Interviewer: How can a nanobody grip a surface that mixes positive charges, small hydrophobic patches and the polar backbone of a strand? That is the problem posed by this site on an antibiotic biosynthesis monooxygenase from Actinomycetes.

The target sequence is: MTAVTLMMLARIPEDGLPAFDTYENTVLPLLARYRGTLERRLRGTDDRTEIHLITFASEADYQAYRKDPERLAAAPGLQASRAEVEVFTVRDLG

The starting nanobody is: QVQLVESGGGSVQPGGSLRLSCVVSGYSIRYFWMGWFRQVPGKGLEWVSGIDADDGDTYYADSVKGRFTISQDNAKNTVYLQMNSLKPEDTAMYYCAAIDLSDFNPGLILYWGKGTQVTVSS

Backbone model:
Amino acid sequence: MTAVTLMMLARIPEDGLPAFDTYENTVLPLLARYRGTLERRLRGTDDRTEIHLITFASEADYQAYRKDPERLAAAPGLQASRAEVEVFTVRDLG
Amino acid sequence: QVQLVESGGGSVQPGGSLRLSCVVSGYSIRYFWMGWFRQVPGKGLEWVSGIDADDGDTYYADSVKGRFTISQDNAKNTVYLQMNSLKPEDTAMYYCAAIDLSDFNPGLILYWGKGTQVTVSS
């Protein structure tokens, strides 16, 4: 199976950071259930952006993570943060 | 316009049963992960149960496993929550919600119902 590499970009309002952090603490540990790895986690120095580089062993693993019931149950917390999140499938150009 | 309307709440004694309905209009439930959430006044929302309307898989919070059953009727565009063996702790406002699982949406709740009250007391 072909590994999948993803980049996540979040833009977080200042008053949303506590809710966003709570959400991240809930969902990032779930990656391991699906052979996912948080390769890098970077936060902008003004606490208004966050970037993840994440790999999964396969596309099927990534899709299973997206449907994890604990991840989906955490959705109200992400919504309360008002963070704007984008996810891109990427490849390493070396 | 997408609307979610809950019904079926009411008062019941401990050990009793209620069946909640969430009728969705304006869009097919097949495109959402549909969920039930509940809220005690002054507390945060608690997730109760969910159903992936695409494949029919069902999910439950530990506090309700074995007592609650979520189901769907695609012809009626409706999600149900059968609540058995009700406890005083189940007293809350129950909300139906639709979650978008698109590739560019990390599980954002798009639509909420207005809620239906469930009260369990002697």

Designer: All structures and binding outcomes here are computational estimates, and none has been measured. Numbering runs sequentially along each chain, without an antibody scheme. Edited residues always belong to the nanobody, and the residues they touch to the target.

Interviewer: Take Leu101 to Tyr with Gly107 to Arg, in CDR3. Leu101 packs against Lys67 and hydrogen-bonds through backbone to Arg66; Gly107 grazes Arg71, Leu72 and Ala75.

Designer: The calculation sees a tie, so the start remains the working design. Tyr101 keeps both interactions, and Arg107 reaches Val85. A salt bridge also appears between the nanobody's Asp54 and the target's Lys67, without net benefit.

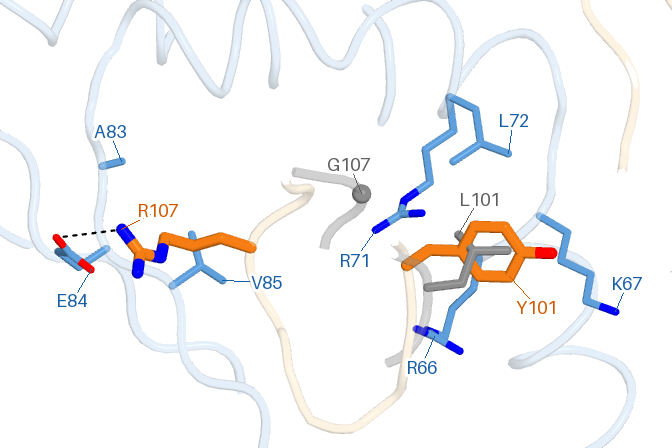
Leu101 to Tyr and Gly107 to Arg near target Arg66, Lys67 and Val85, with old side chains gray, new ones orange and target residues blue. Throughout, dashed lines are the polar contacts of just the one model drawn; the text goes by what most predictions agree on, which may be fewer bonds.

Interviewer: What about Leu101 to Asp with Asp52 to Glu? Asp52, in CDR2, forms a salt bridge with Lys67.

Designer: That is a predicted loss, with no reliable pose. Burying a charge at 101 or lengthening the salt-bridging side chain could be responsible.

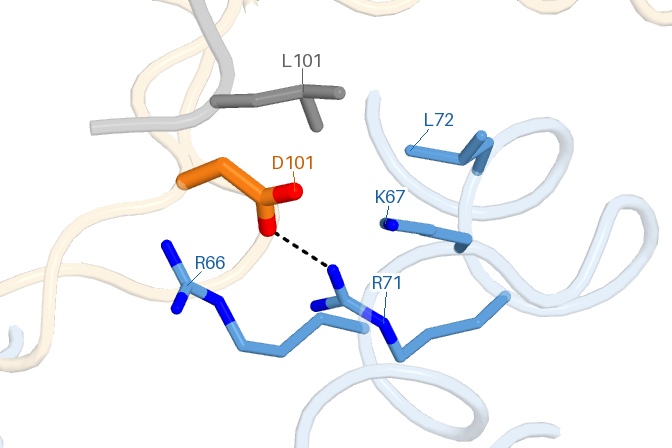
Leu101 to Asp beside target Arg66, Lys67 and Leu72.

Interviewer: And Tyr59 to Arg with Leu108 to Phe? The old residues rest on Pro69 and Gln79, respectively.

Designer: They leave the score about level. Arg59 still covers Pro69, while Phe108 settles against Leu78, apparently an even trade.

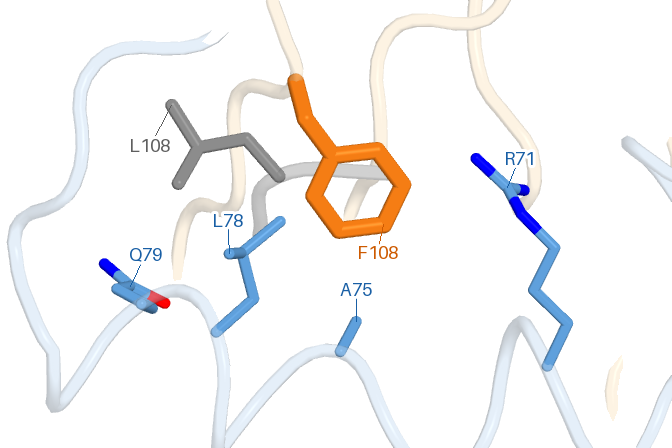
Leu108 to Phe near target Leu78 and Gln79.

Interviewer: Suppose Leu108 goes to Gln, along with Asn105 to Gln. Asn105 only brushes Arg66.

Designer: Predicted binding hardly moves. Both glutamines merely skim the target, including Val85, so leucine's packing on Gln79 seems dispensable.

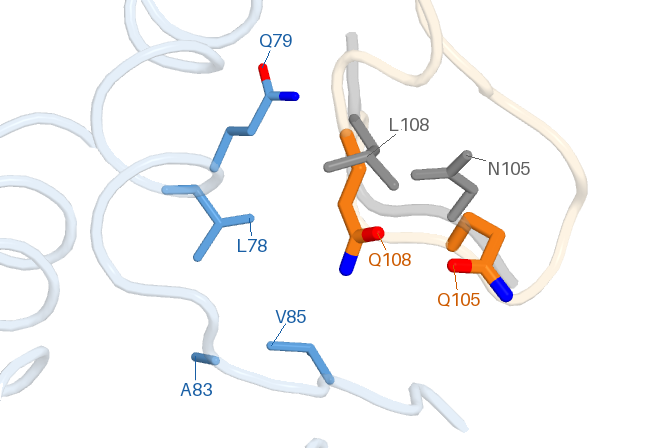
Leu108 to Gln and Asn105 to Gln near target Leu78, Gln79 and Val85.

Interviewer: How about Trp33 to Phe with Ile109 to Gln? Trp33, in CDR1, lies on Leu72, and Ile109 on Ala75 and Pro76.

Designer: The pair is neutral by the score. Phe33 still covers Leu72. Gln109 loses steady contact, but neighboring Leu110 gains a backbone hydrogen bond to the target's Gln79, perhaps compensating.

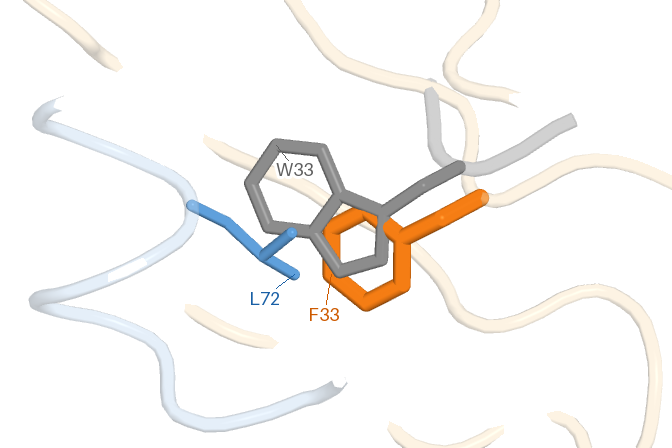
Trp33 to Phe beside target Leu72.

Interviewer: Consider Leu101 to Gly, removing the side chain against Lys67, and Asp103 to Thr, where the aspartate grazes Arg66.

Designer: The calculation disfavors this variant and cannot place it confidently. Lost bulk at 101 is a plausible cause, though the edit at 103 may contribute.

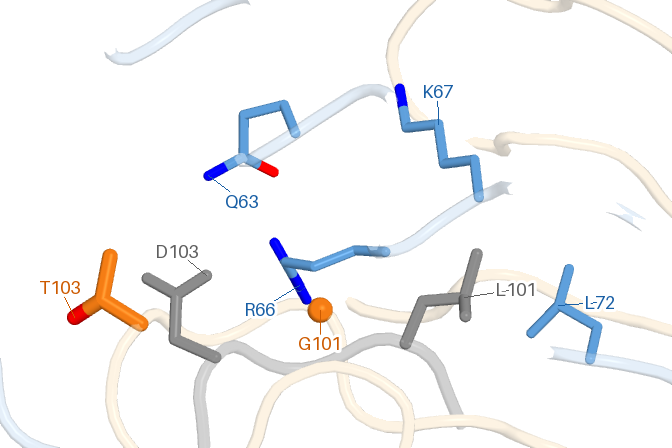
Leu101 to Gly and Asp103 to Thr near target Arg66 and Lys67.

Interviewer: What of Arg30 to Gly and Tyr31 to Phe? Neither original residue touches the target consistently.

Designer: No real change is predicted. The replacements also stay clear, suggesting this stretch of CDR1 contributes little.

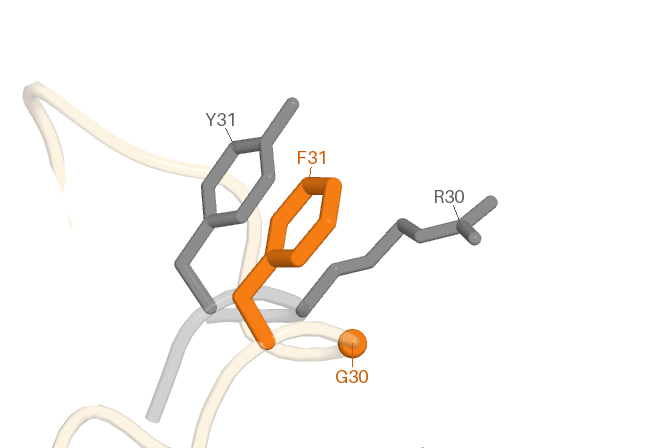
Arg30 to Gly and Tyr31 to Phe, with no target residue close enough to draw.

Interviewer: Take Tyr59 to Ile, at the Pro69 contact, and Phe104 to Tyr. Phe104 lightly touches Val87.

Designer: The score is much the same. Tyr104 packs against Tyr62, while Ile59 leaves Pro69 and only skims Lys67 and Leu72. The effects may cancel.

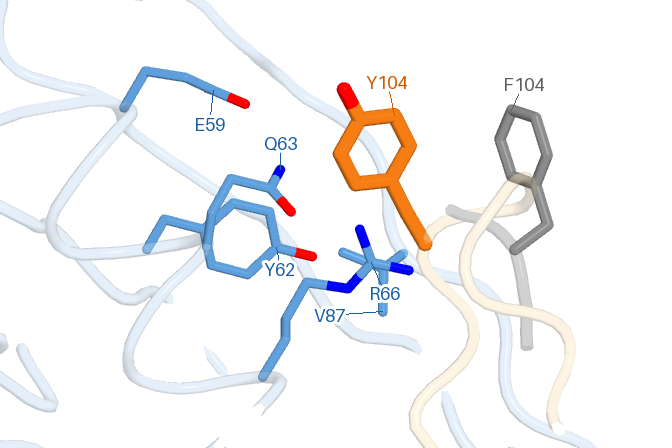
Phe104 to Tyr near target Tyr62 and Val87.

Interviewer: And Ser102 to Asp with Pro106 to Trp? Ser102 brushes Arg66; Pro106 sits on Val85 and makes a backbone hydrogen bond to Arg71.

Designer: This variant is neither favored nor disfavored. Asp102 stays marginal, and Trp106 retains the Val85 packing without the hydrogen bond. Extra bulk seems to buy little.

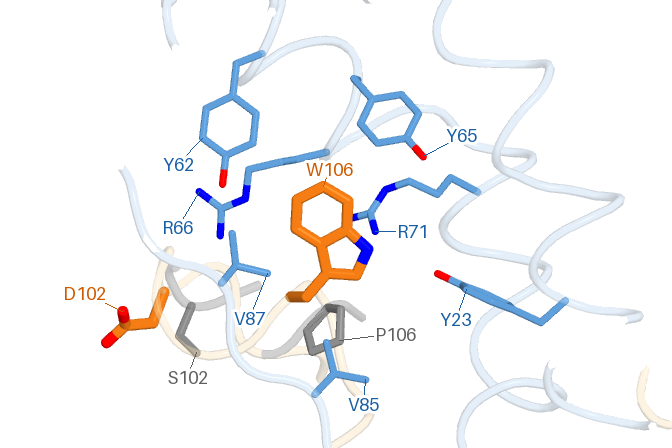
Pro106 to Trp and Ser102 to Asp near target Arg66, Arg71 and Val85.

Interviewer: What happens with Trp33 to Gln, at the Leu72 contact, and Ser102 to Tyr, beside Arg66?

Designer: Binding is predicted to weaken, and no dependable pose emerges. Since phenylalanine is tolerated at 33, Leu72 may need an aromatic cover, although Tyr102 could also crowd the loop.

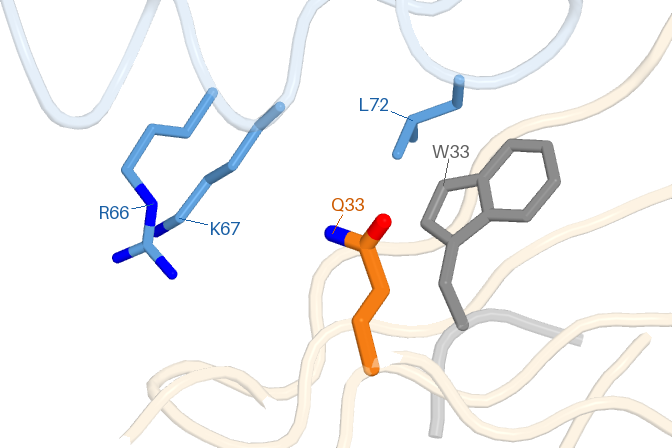
Trp33 to Gln near target Lys67 and Leu72.

Interviewer: Consider Asp103 to Asn with Leu110 to Ile. Asp103 has its light touch on Arg66, and Leu110 no persistent contact.

Designer: That is a predicted gain, and it becomes the working design. Ile110 packs against Ala75, Pro76 and Gln79, with a backbone hydrogen bond to Gln79, while Asn103 remains peripheral. The branched side chain probably suits this shallow helical patch, though neither edit appears alone.

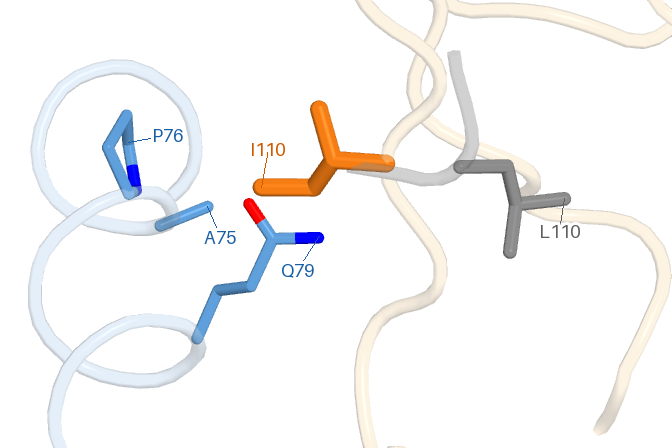
Leu110 to Ile against target Ala75, Pro76 and Gln79.

Interviewer: From there, what about Phe104 to Pro and Pro106 to Thr? Phe104 now grazes Thr89, and Pro106 rests on Val87.

Designer: This variant is superior by the score and takes over as the working design. Pro104 makes a backbone hydrogen bond to Tyr62, and Thr106 brushes Val85. The nanobody's Asn105 pairs backbone to backbone with Val87, Leu101 meets Leu72, and Leu108 shifts from Leu78 to Leu72. Moving the proline may shape the loop to lie along the target's strand.

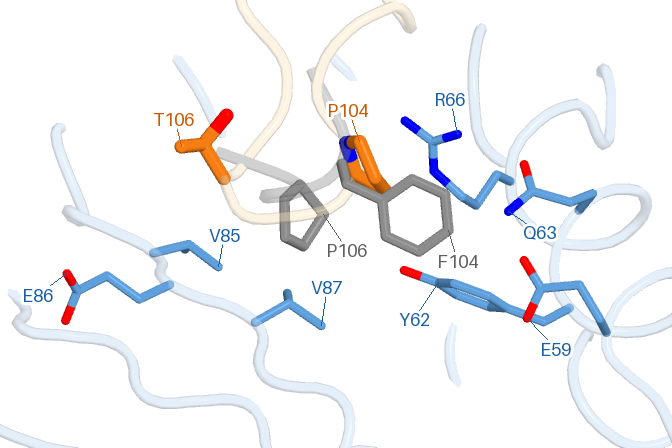
Phe104 to Pro and Pro106 to Thr near target Tyr62, Val85 and Val87.

Interviewer: Take Trp33 to Phe with Pro104 to Gly. Trp33 now covers Pro69 and Leu72, and Pro104 bonds to Tyr62.

Designer: The predicted loss is large. Phe33 packs on Lys67 and Leu72, Gly104 loses contact, and Asn105 unpairs from Val87. Phe33 is tolerated in the earlier setting, so I suspect glycine loosens the loop, without clearing either edit.

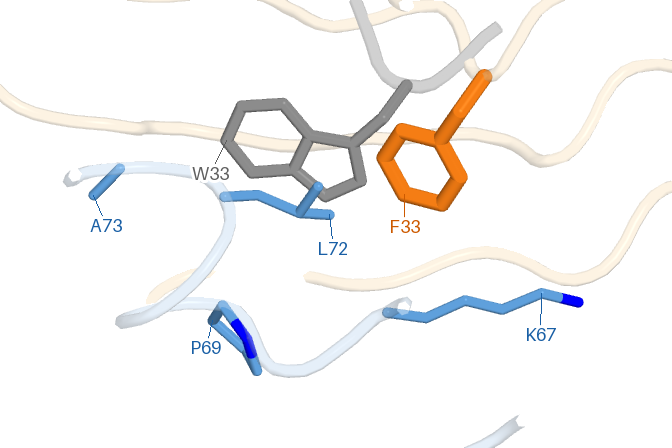
Trp33 to Phe near target Lys67, Pro69 and Leu72.

Interviewer: Suppose Pro104 goes to Arg, with Ile110 to Asn, changing the residues against Tyr62 and the Pro76 patch.

Designer: The result is inferior by the score. Arg104 keeps the Tyr62 bond and adds a salt bridge to Glu59 and a hydrogen bond to Thr89. But Asn110 disengages, the nanobody's Trp112 leaves Pro76, and its Gly107 loses backbone pairing with Val85. The new polar contacts apparently cannot repay those losses.

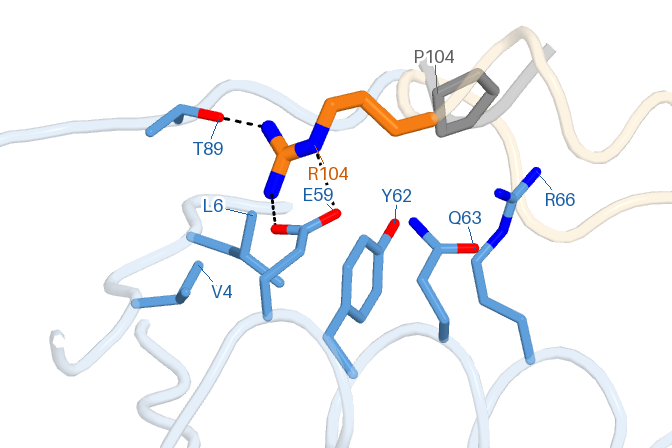
Pro104 to Arg near target Glu59, Tyr62 and Thr89.

Interviewer: And Ile99 to Val with Leu101 to Gly? Both old side chains press on Leu72, and Leu101 also bonds to Arg66.

Designer: The calculation strongly disfavors them. Val99 still reaches Leu72, whereas Gly101 keeps only the backbone bond. Both edits strip hydrophobic bulk, probably leaving Leu72 poorly covered.

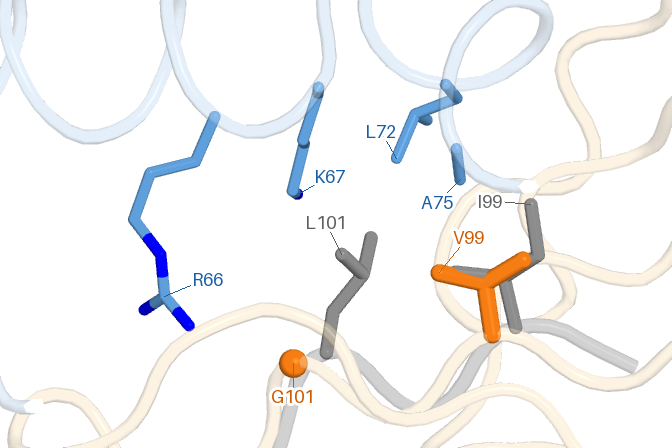
Leu101 to Gly and Ile99 to Val near target Arg66 and Leu72.

Interviewer: What about Ala53 to Gly and Asp57 to Asn, in CDR2? Neither old residue has a stable target contact.

Designer: They are predicted to strengthen binding, giving a new working design. Neither replacement engages the target, but the nanobody's Asp54 gains a salt bridge to Lys67. The loop may settle differently, although that bridge also appears in an earlier tie, so contacts do not fully explain the gain.

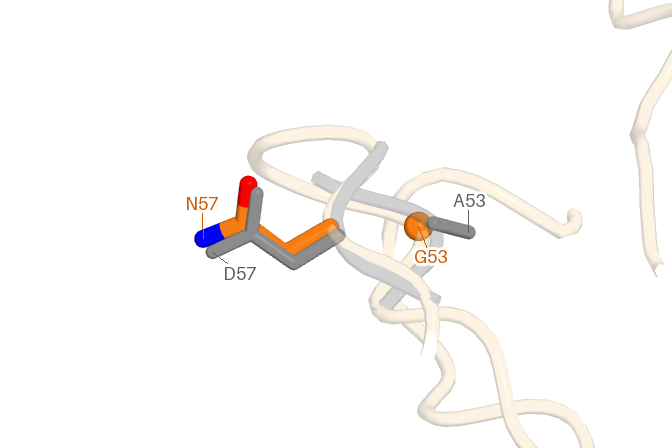
Ala53 to Gly and Asp57 to Asn, with no target residue near enough to draw.

Interviewer: Consider Pro104 to Asp with Asn105 to Ser. Pro104 bonds to Tyr62, and Asn105 to the backbone of Val87.

Designer: The score is essentially unchanged, so the working design stands. Asp104 keeps the Tyr62 bond and adds one to Gln63, but sits near the like-charged Glu59. Ser105 preserves the backbone pairing while losing asparagine's additional bond. Proline thus seems replaceable when those backbone contacts survive.

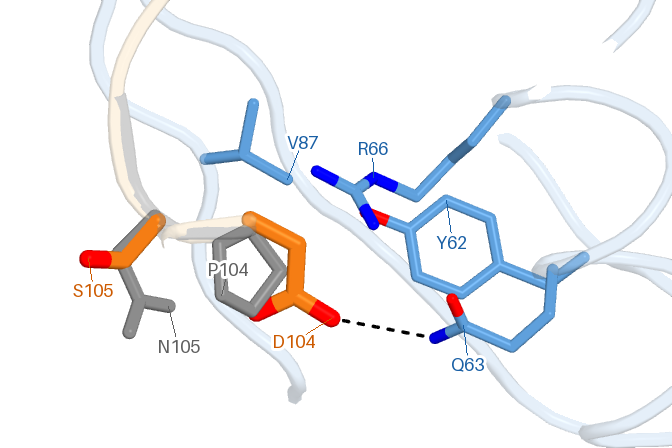
Pro104 to Asp and Asn105 to Ser near target Tyr62, Gln63 and Val87.

Interviewer: Which design comes out best overall?

Designer: The one carrying Ala53 to Gly, Asp57 to Asn, Asp103 to Asn, Phe104 to Pro, Pro106 to Thr and Leu110 to Ile. It is far superior to the start by the score, with a moderately confident predicted interface.

Its sequence is: QVQLVESGGGSVQPGGSLRLSCVVSGYSIRYFWMGWFRQVPGKGLEWVSGIDGDDGNTYYADSVKGRFTISQDNAKNTVYLQMNSLKPEDTAMYYCAAIDLSNPNTGLIIYWGKGTQVTVSS

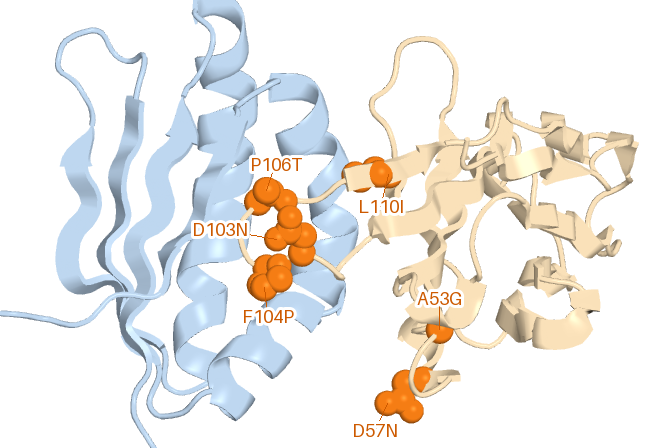
The final complex, with the target pale blue, the nanobody pale orange and side chains that differ from the start as orange spheres.

Interviewer: So what does this target want from a binder?

Designer: The predictions favor hydrophobic cover for the target's Leu72, from an aromatic residue at nanobody position 33 and substantial side chains at 99 and 101. They favor Ile110, alongside the framework's Phe37 and Trp112, over the target's Pro76, and acidic residues at 52 and 54 facing its Lys67. Nanobody residues 104 to 107 should present their backbone to the target's Tyr62, Val87 and Val85, with proline or aspartate serving at 104. Since the edits come in pairs, the warnings are inferences: avoid glycine at 101 or 104, aspartate at 101, and polar amides at 33 or 110.